# Tuning a nanobody against 5-hydroxyisourate hydrolase

A surface that mixes greasy side chains with hydroxyl groups and exposed backbone poses a chemical problem: a binder has to cover the former while making up for the water it strips from the latter. This site on 5-hydroxyisourate hydrolase from Deinococcus radiodurans spread such a mixture across several strands and their neighbouring loops.

Target sequence: MSGHPGLTTHVLDTARGKPAAGVRVQLCRVTGDTRTPVTEAVTNSDGRTDAPLIERGSLKQGTYELTFHVADYFKGFVAAADPPFLDVVTLRFTVGDTSGHYHVPLVMTPWSYSTYRGS

Starting nanobody: QLQLQESGPGLVKPSETLSLTCTVSGGPSNPDLQIYGWIRQPPGKGLEWIGDIYNSGRTKYNPSLENRVTISVDTSKNQFSLKLSSVTAADTAVYYCARADFDVSDSDAIIVRGQGTLVTVSS

Modelled complex:
């Protein structure tokens, strides 16, 4: 319970059948119309971030947006549209229980994505 | 461990239907999310996504191909398939199958792509 990270992500590129390395991700906390940066990272060779986006014990209640720079990742991919269909993908979610682990992954192609809450 | 193997004819005539099967062995049983996909690489070009089918049966296809593509899964045989109708020489490519498995209760995920099989469209 208390030994887990606060917030993590994992990005998979199903258009090429591999983890999505080199995806820029940005996490913000949302209050009204204000977006306050929390952290940013670039995914590693496994499609994960080297450190949790929010460390254990640092997770706060509230509304968050996790933004994935999908078009930049797919730049130069032959099948991608011009202009790109997906530019950035922003997942807006809430954290109520700060004692848990929030895993917020992205499974993506140039034209589609899916997410789910893991733990 | 999860392994994928493509199979099907290496030569297809123009205007006919290209048909491939991917046989899956190993990997986690009954993951909450399974995505089965097909990808191809034309000679001298980059990879091109063909489409995915989810364990729910929902399909998502590359818009440039969607009117010619059918992807299906036969869970009883641990296989999924690609049919691409009305082929031309432009459909000559190495075709790869792929599978991604996710478990909602587990942050570990697996994505694996097969070795690929060359399909030539020629008269």

Numbering runs sequentially along each chain and follows no antibody scheme. The structures and binding effects described here are plausible, but all were computed and none measured. Each round edited the current lead, meaning the best design up to that point.

1. P28L/K60D/D106S gave a far better predicted binder and became the current lead. In CDR2, the second binding loop, Lys60 had rested against target Ser112 and hydrogen-bonded to target Ser114. The shorter Asp60 bonded to Ser112 instead, while binder Arg58 gained bonds to Ser114 and the target's Tyr113 backbone. Position 28 in CDR1 made no lasting contact, and Ser106 in CDR3 only grazed the target. The rearranged hydrogen bonds were a plausible cause, though the three edits were not separated.

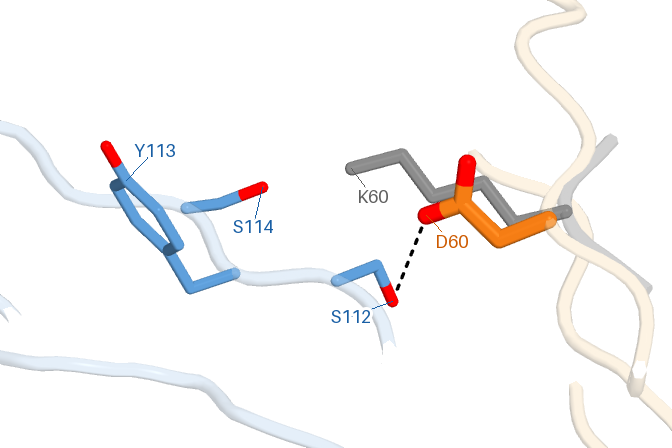
K60D beside target Ser112, Tyr113 and Ser114, with the old side chain in gray, the new one in orange and target residues in blue. These views use one predicted model apiece and draw its polar contacts as dashes; the text goes by what most predictions agree on, which may be fewer bonds.

2. With F102M/I111N, the modelled interface deteriorated sharply. In CDR3, Phe102 had lain against target Leu12, Val107 and Tyr116, and methionine kept only the last two. Ile111 had covered target Leu12, Thr14 and the stretch from Gly17 to Pro19, whereas asparagine let go of Leu12 and Thr14. Each new residue added a hydrogen bond, apparently too little to repay the lost nonpolar packing and the loss of two CDR2 bonds to target Ser114.

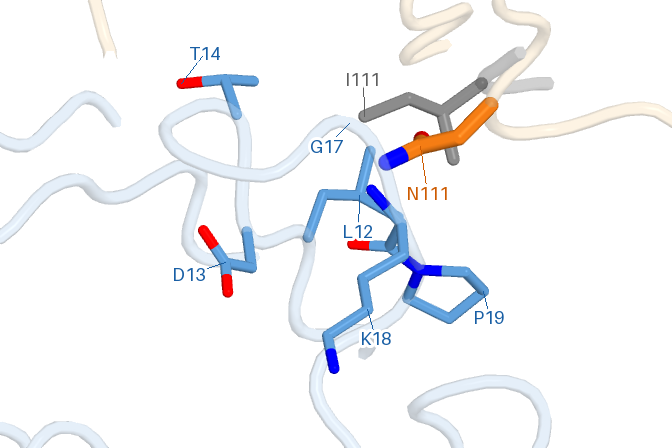
I111N among target Leu12, Thr14, Gly17, Lys18 and Pro19.

3. R58L/I111E was predicted to be severely damaging. The nanobody could not be placed reliably on the target, so there were no new contacts to inspect. Chemically, leucine could not reproduce the side-chain hydrogen bonds of binder Arg58, and glutamate brought a charge to where Ile111 had covered target Leu12. Either edit, or both, may have been responsible.

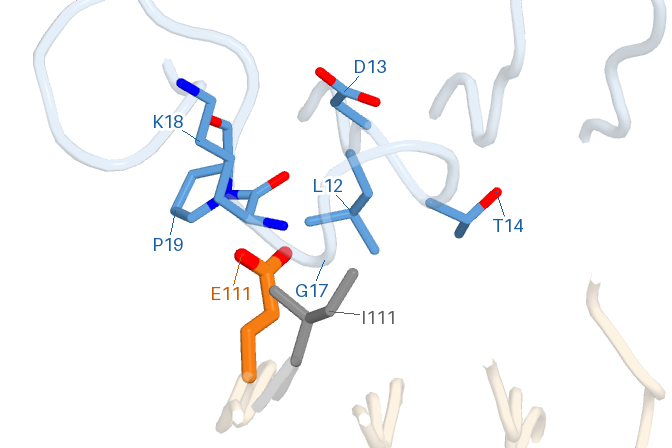
I111E, shown with target Leu12, Thr14 and Gly17 to Pro19.

4. Q34R/V104E/S107D left predicted binding about the same, and the current lead stayed. In CDR3, Glu104 kept valine's contact with target Tyr116, added a hydrogen bond to it and reached target Gly118 and Ser119. Asp107 added a bond to target His101, while position 34 in CDR1 remained out of steady contact. These gains may have been offset by losses elsewhere, including the contact between binder Phe102 and target Leu12.

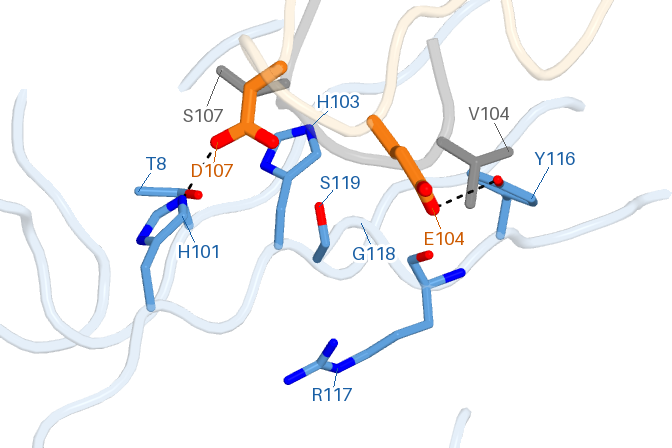
V104E/S107D near target His101, His103 and Tyr116 to Ser119.

5. The modelled interaction got weaker with D60N/V112N. Asn60 still sat against target Ser112 but no longer hydrogen-bonded to it. Binder Arg58 also lost both its bonds, and binder Asp52 lost one to target Thr14. Position 112 in CDR3 merely brushed target Gly17 before and after, which made the edit at 60 the likelier cause.

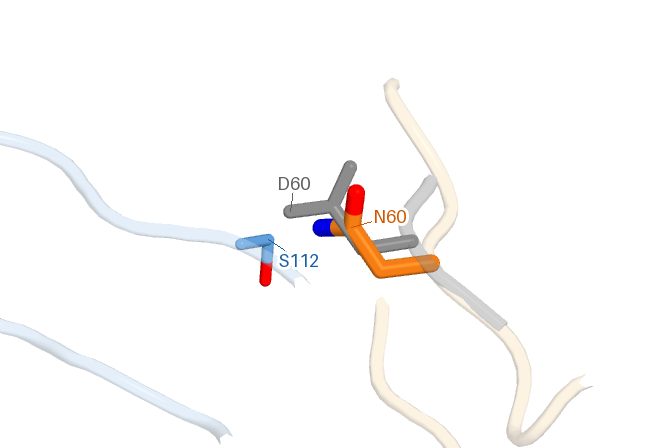
D60N next to target Ser112.

6. S107W/V112L was predicted to be tolerated, with no real gain, and was not kept. Like serine, Trp107 touched target His103 and bonded through its backbone to target Arg48, but its large ring also reached target His4 and His101. Leu112 skimmed target Gly17 as valine had. With a few contacts gained and lost elsewhere, the extra bulk seemed to buy nothing.

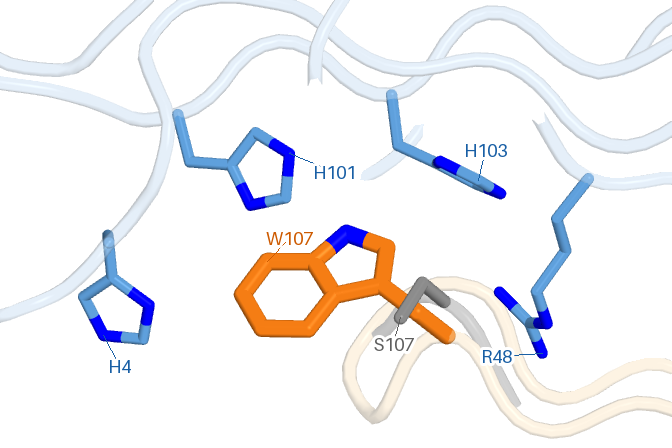
S107W with target His4, Arg48, His101 and His103.

7. R58S/F102I/A109S produced a far poorer predicted binder. Ser58 had none of arginine's contacts, and binder Tyr54 lost its bond to target Ser114. Ile102 retained target Leu12 and Tyr116, but both it and binder Ile35 lost touch with target Val107. Position 109 in CDR3 stayed at the fringe. The missing CDR2 bonds and the uncovered valine were both reasonable explanations.

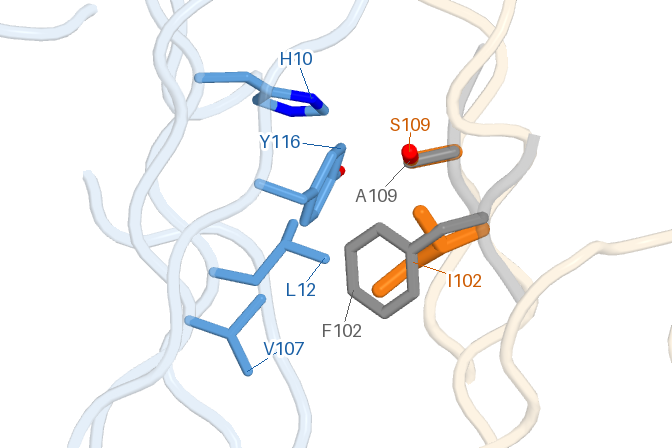
F102I/A109S alongside target His10, Leu12, Val107 and Tyr116.

8. V104L/V112Y made little difference to predicted binding and was set aside. Leu104 leaned on target Tyr116 just as valine had, and even a tyrosine at 112 hardly met target Gly17. Neither larger side chain found a new partner.

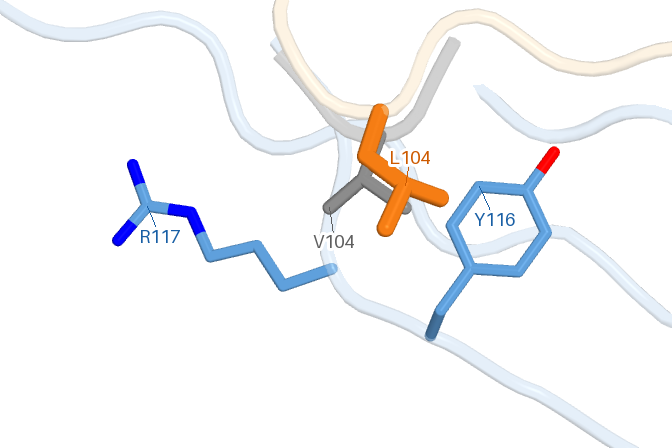
V104L beside target Tyr116 and Arg117.

9. The modelled interface improved with A100L/F102I, and this variant became the current lead. In CDR3, Ala100 had made no steady contact, but leucine reached target Leu12 and Val107. Phe102 had covered both, whereas Ile102 touched only target Tyr116. Since F102I had also appeared in the much poorer variant of round 7, the leucine probably helped by taking over this hydrophobic patch. It was never tested alone, however, and round 7 had also removed Arg58.

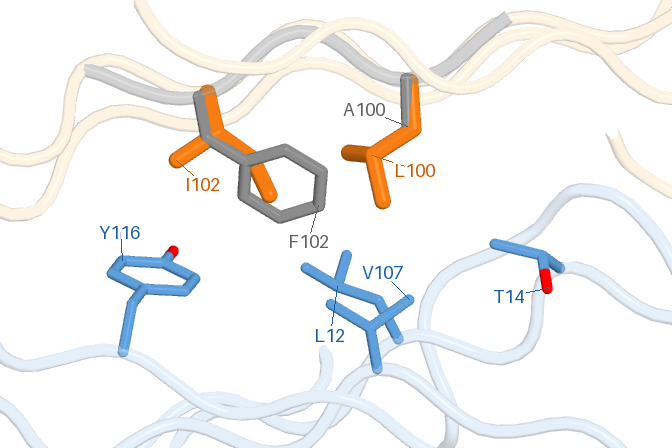
A100L/F102I with target Leu12, Thr14, Val107 and Tyr116.

10. D60I/V104A/S107D was predicted to weaken binding. Ile60 touched target Ser112 but had no side-chain group to hydrogen-bond with it, and binder Arg58 lost its bond to the target's Tyr113 backbone. Ala104 and Asp107 both gained bonds to target Ser119, and Asp107 another to target His101. Those additions apparently could not make up for the disturbance in CDR2.

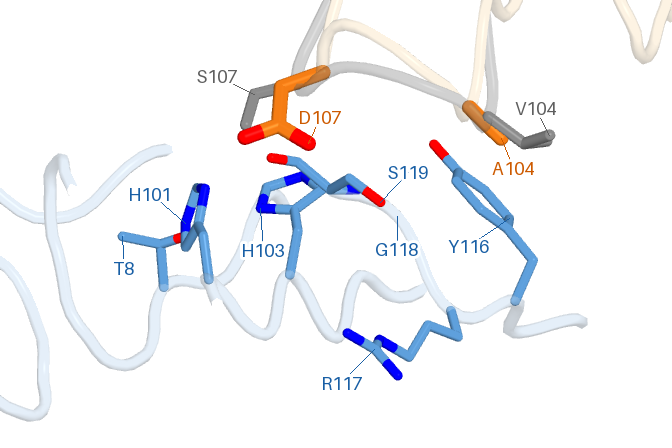
V104A/S107D near target His101, His103, Tyr116 and Ser119.

11. D60N on its own made the modelled interaction weaker. Asparagine is almost the same size as aspartate but is uncharged, and it kept only a faint contact with target Ser112. As in round 5, binder positions 52, 58 and 60 all lost their hydrogen bonds to the target. This isolated the value of Asp60, whose negative charge may have held nearby Arg58 in position.

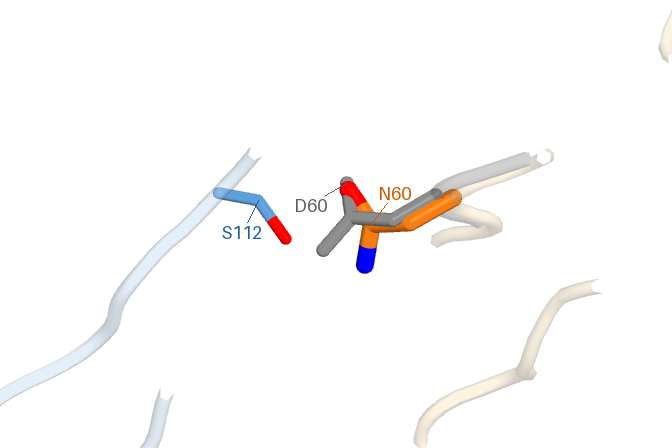
D60N and target Ser112.

12. V104I was neutral for predicted binding, so the current lead stood. Isoleucine rested on target Tyr116 as valine had, and no other contact changed. The extra carbon seemed to have nothing more to cover.

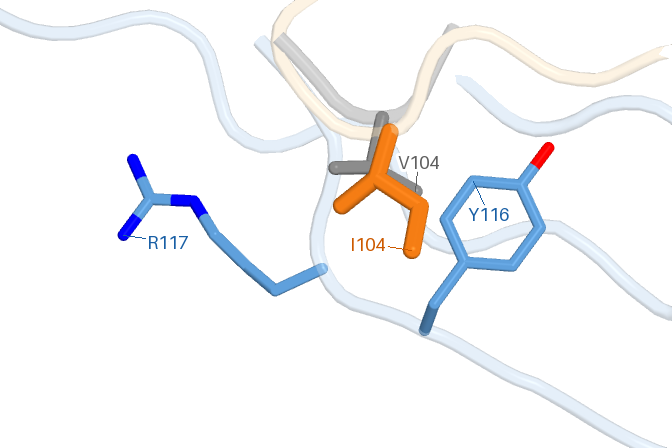
V104I next to target Tyr116 and Arg117.

13. Q34I was predicted to be slightly advantageous and was carried forward. Neither glutamine nor isoleucine at this CDR1 position touched the target steadily, so direct contacts did not explain the result. Neighbouring binder Leu33 regained target Tyr116, and binder Asn62 regained target Trp111, while framework contacts with target Phe77 and Val78 disappeared. A small shift in loop shape or seating was one possibility.

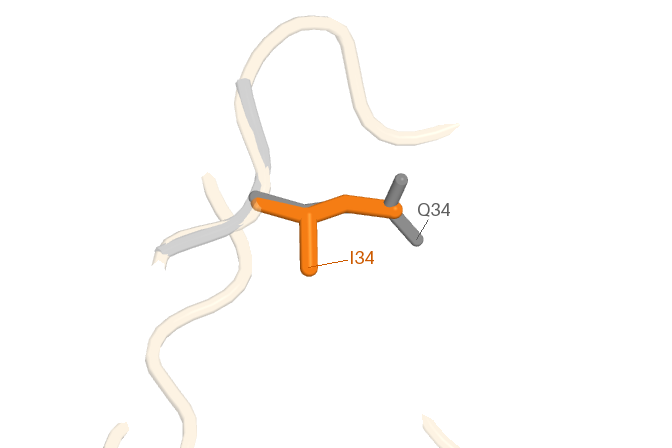
Q34I, with no target residue close enough to be drawn.

14. With D103S/V104Y/S107D, predicted binding was essentially unchanged, and the edits were not retained. Position 103 in CDR3 had no steady partner either way. Tyr104 stayed on target Tyr116 and added a backbone bond to target Ser119, while Asp107 picked up a contact with target His101. Binder Leu33 and Ser105 lost their contacts, suggesting a roughly even exchange.

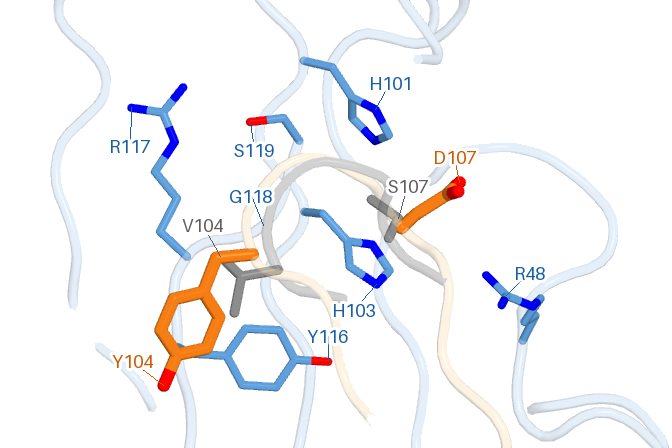
V104Y/S107D among target Arg48, His101, His103, Tyr116 and Ser119.

The best design overall was the lead from round 13, carrying P28L/Q34I/K60D/A100L/F102I/D106S. It was a far better predicted binder than the start, and its interface was modelled with confidence.

Final sequence: QLQLQESGPGLVKPSETLSLTCTVSGGLSNPDLIIYGWIRQPPGKGLEWIGDIYNSGRTDYNPSLENRVTISVDTSKNQFSLKLSSVTAADTAVYYCARLDIDVSSSDAIIVRGQGTLVTVSS

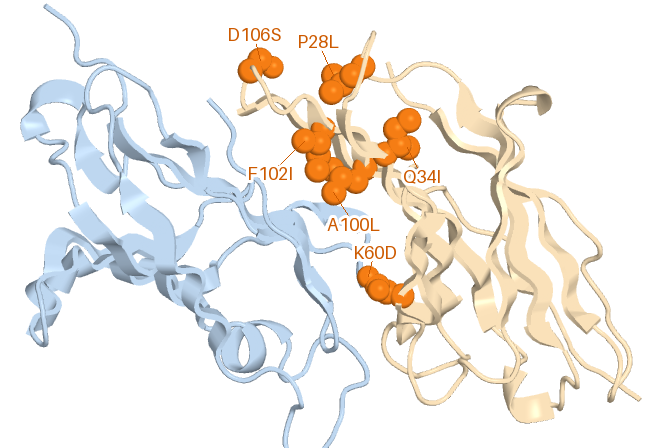
The whole final complex, with the target in pale blue, the binder in pale orange and side chains that differ from the start as orange spheres.

Taken together, the predictions favored nonpolar cover for the target's Leu12 and Val107. Binder Leu100 reached both, Ile111 spanned from Leu12 to target Pro19, and Ile102 lay against target Tyr116. Both variants with a polar or charged residue at 111 fared far worse, although each carried a second edit. The binder's framework added packing through Ile39, Leu47, Trp49 and Pro63, around target Ala15, Arg16 and Trp111, but those positions were never varied.

Along the target's polar stretch from Ser112 to Ser114, the predictions favored aspartate at binder position 60 and arginine at 58. The evidence was cleanest for Asp60, which may have mattered mainly by supporting its neighbours: in the final model it only packed against Ser112, while Arg58 still bonded to the Tyr113 backbone.

The changes to avoid, by these predictions, were neutralizing Asp60 and, less certainly, replacing Arg58, making position 111 polar or leaving target Val107 uncovered. Binder positions 104, 107 and 112 accepted quite different side chains, but extra bulk or hydrogen bonds there brought no clear predicted benefit.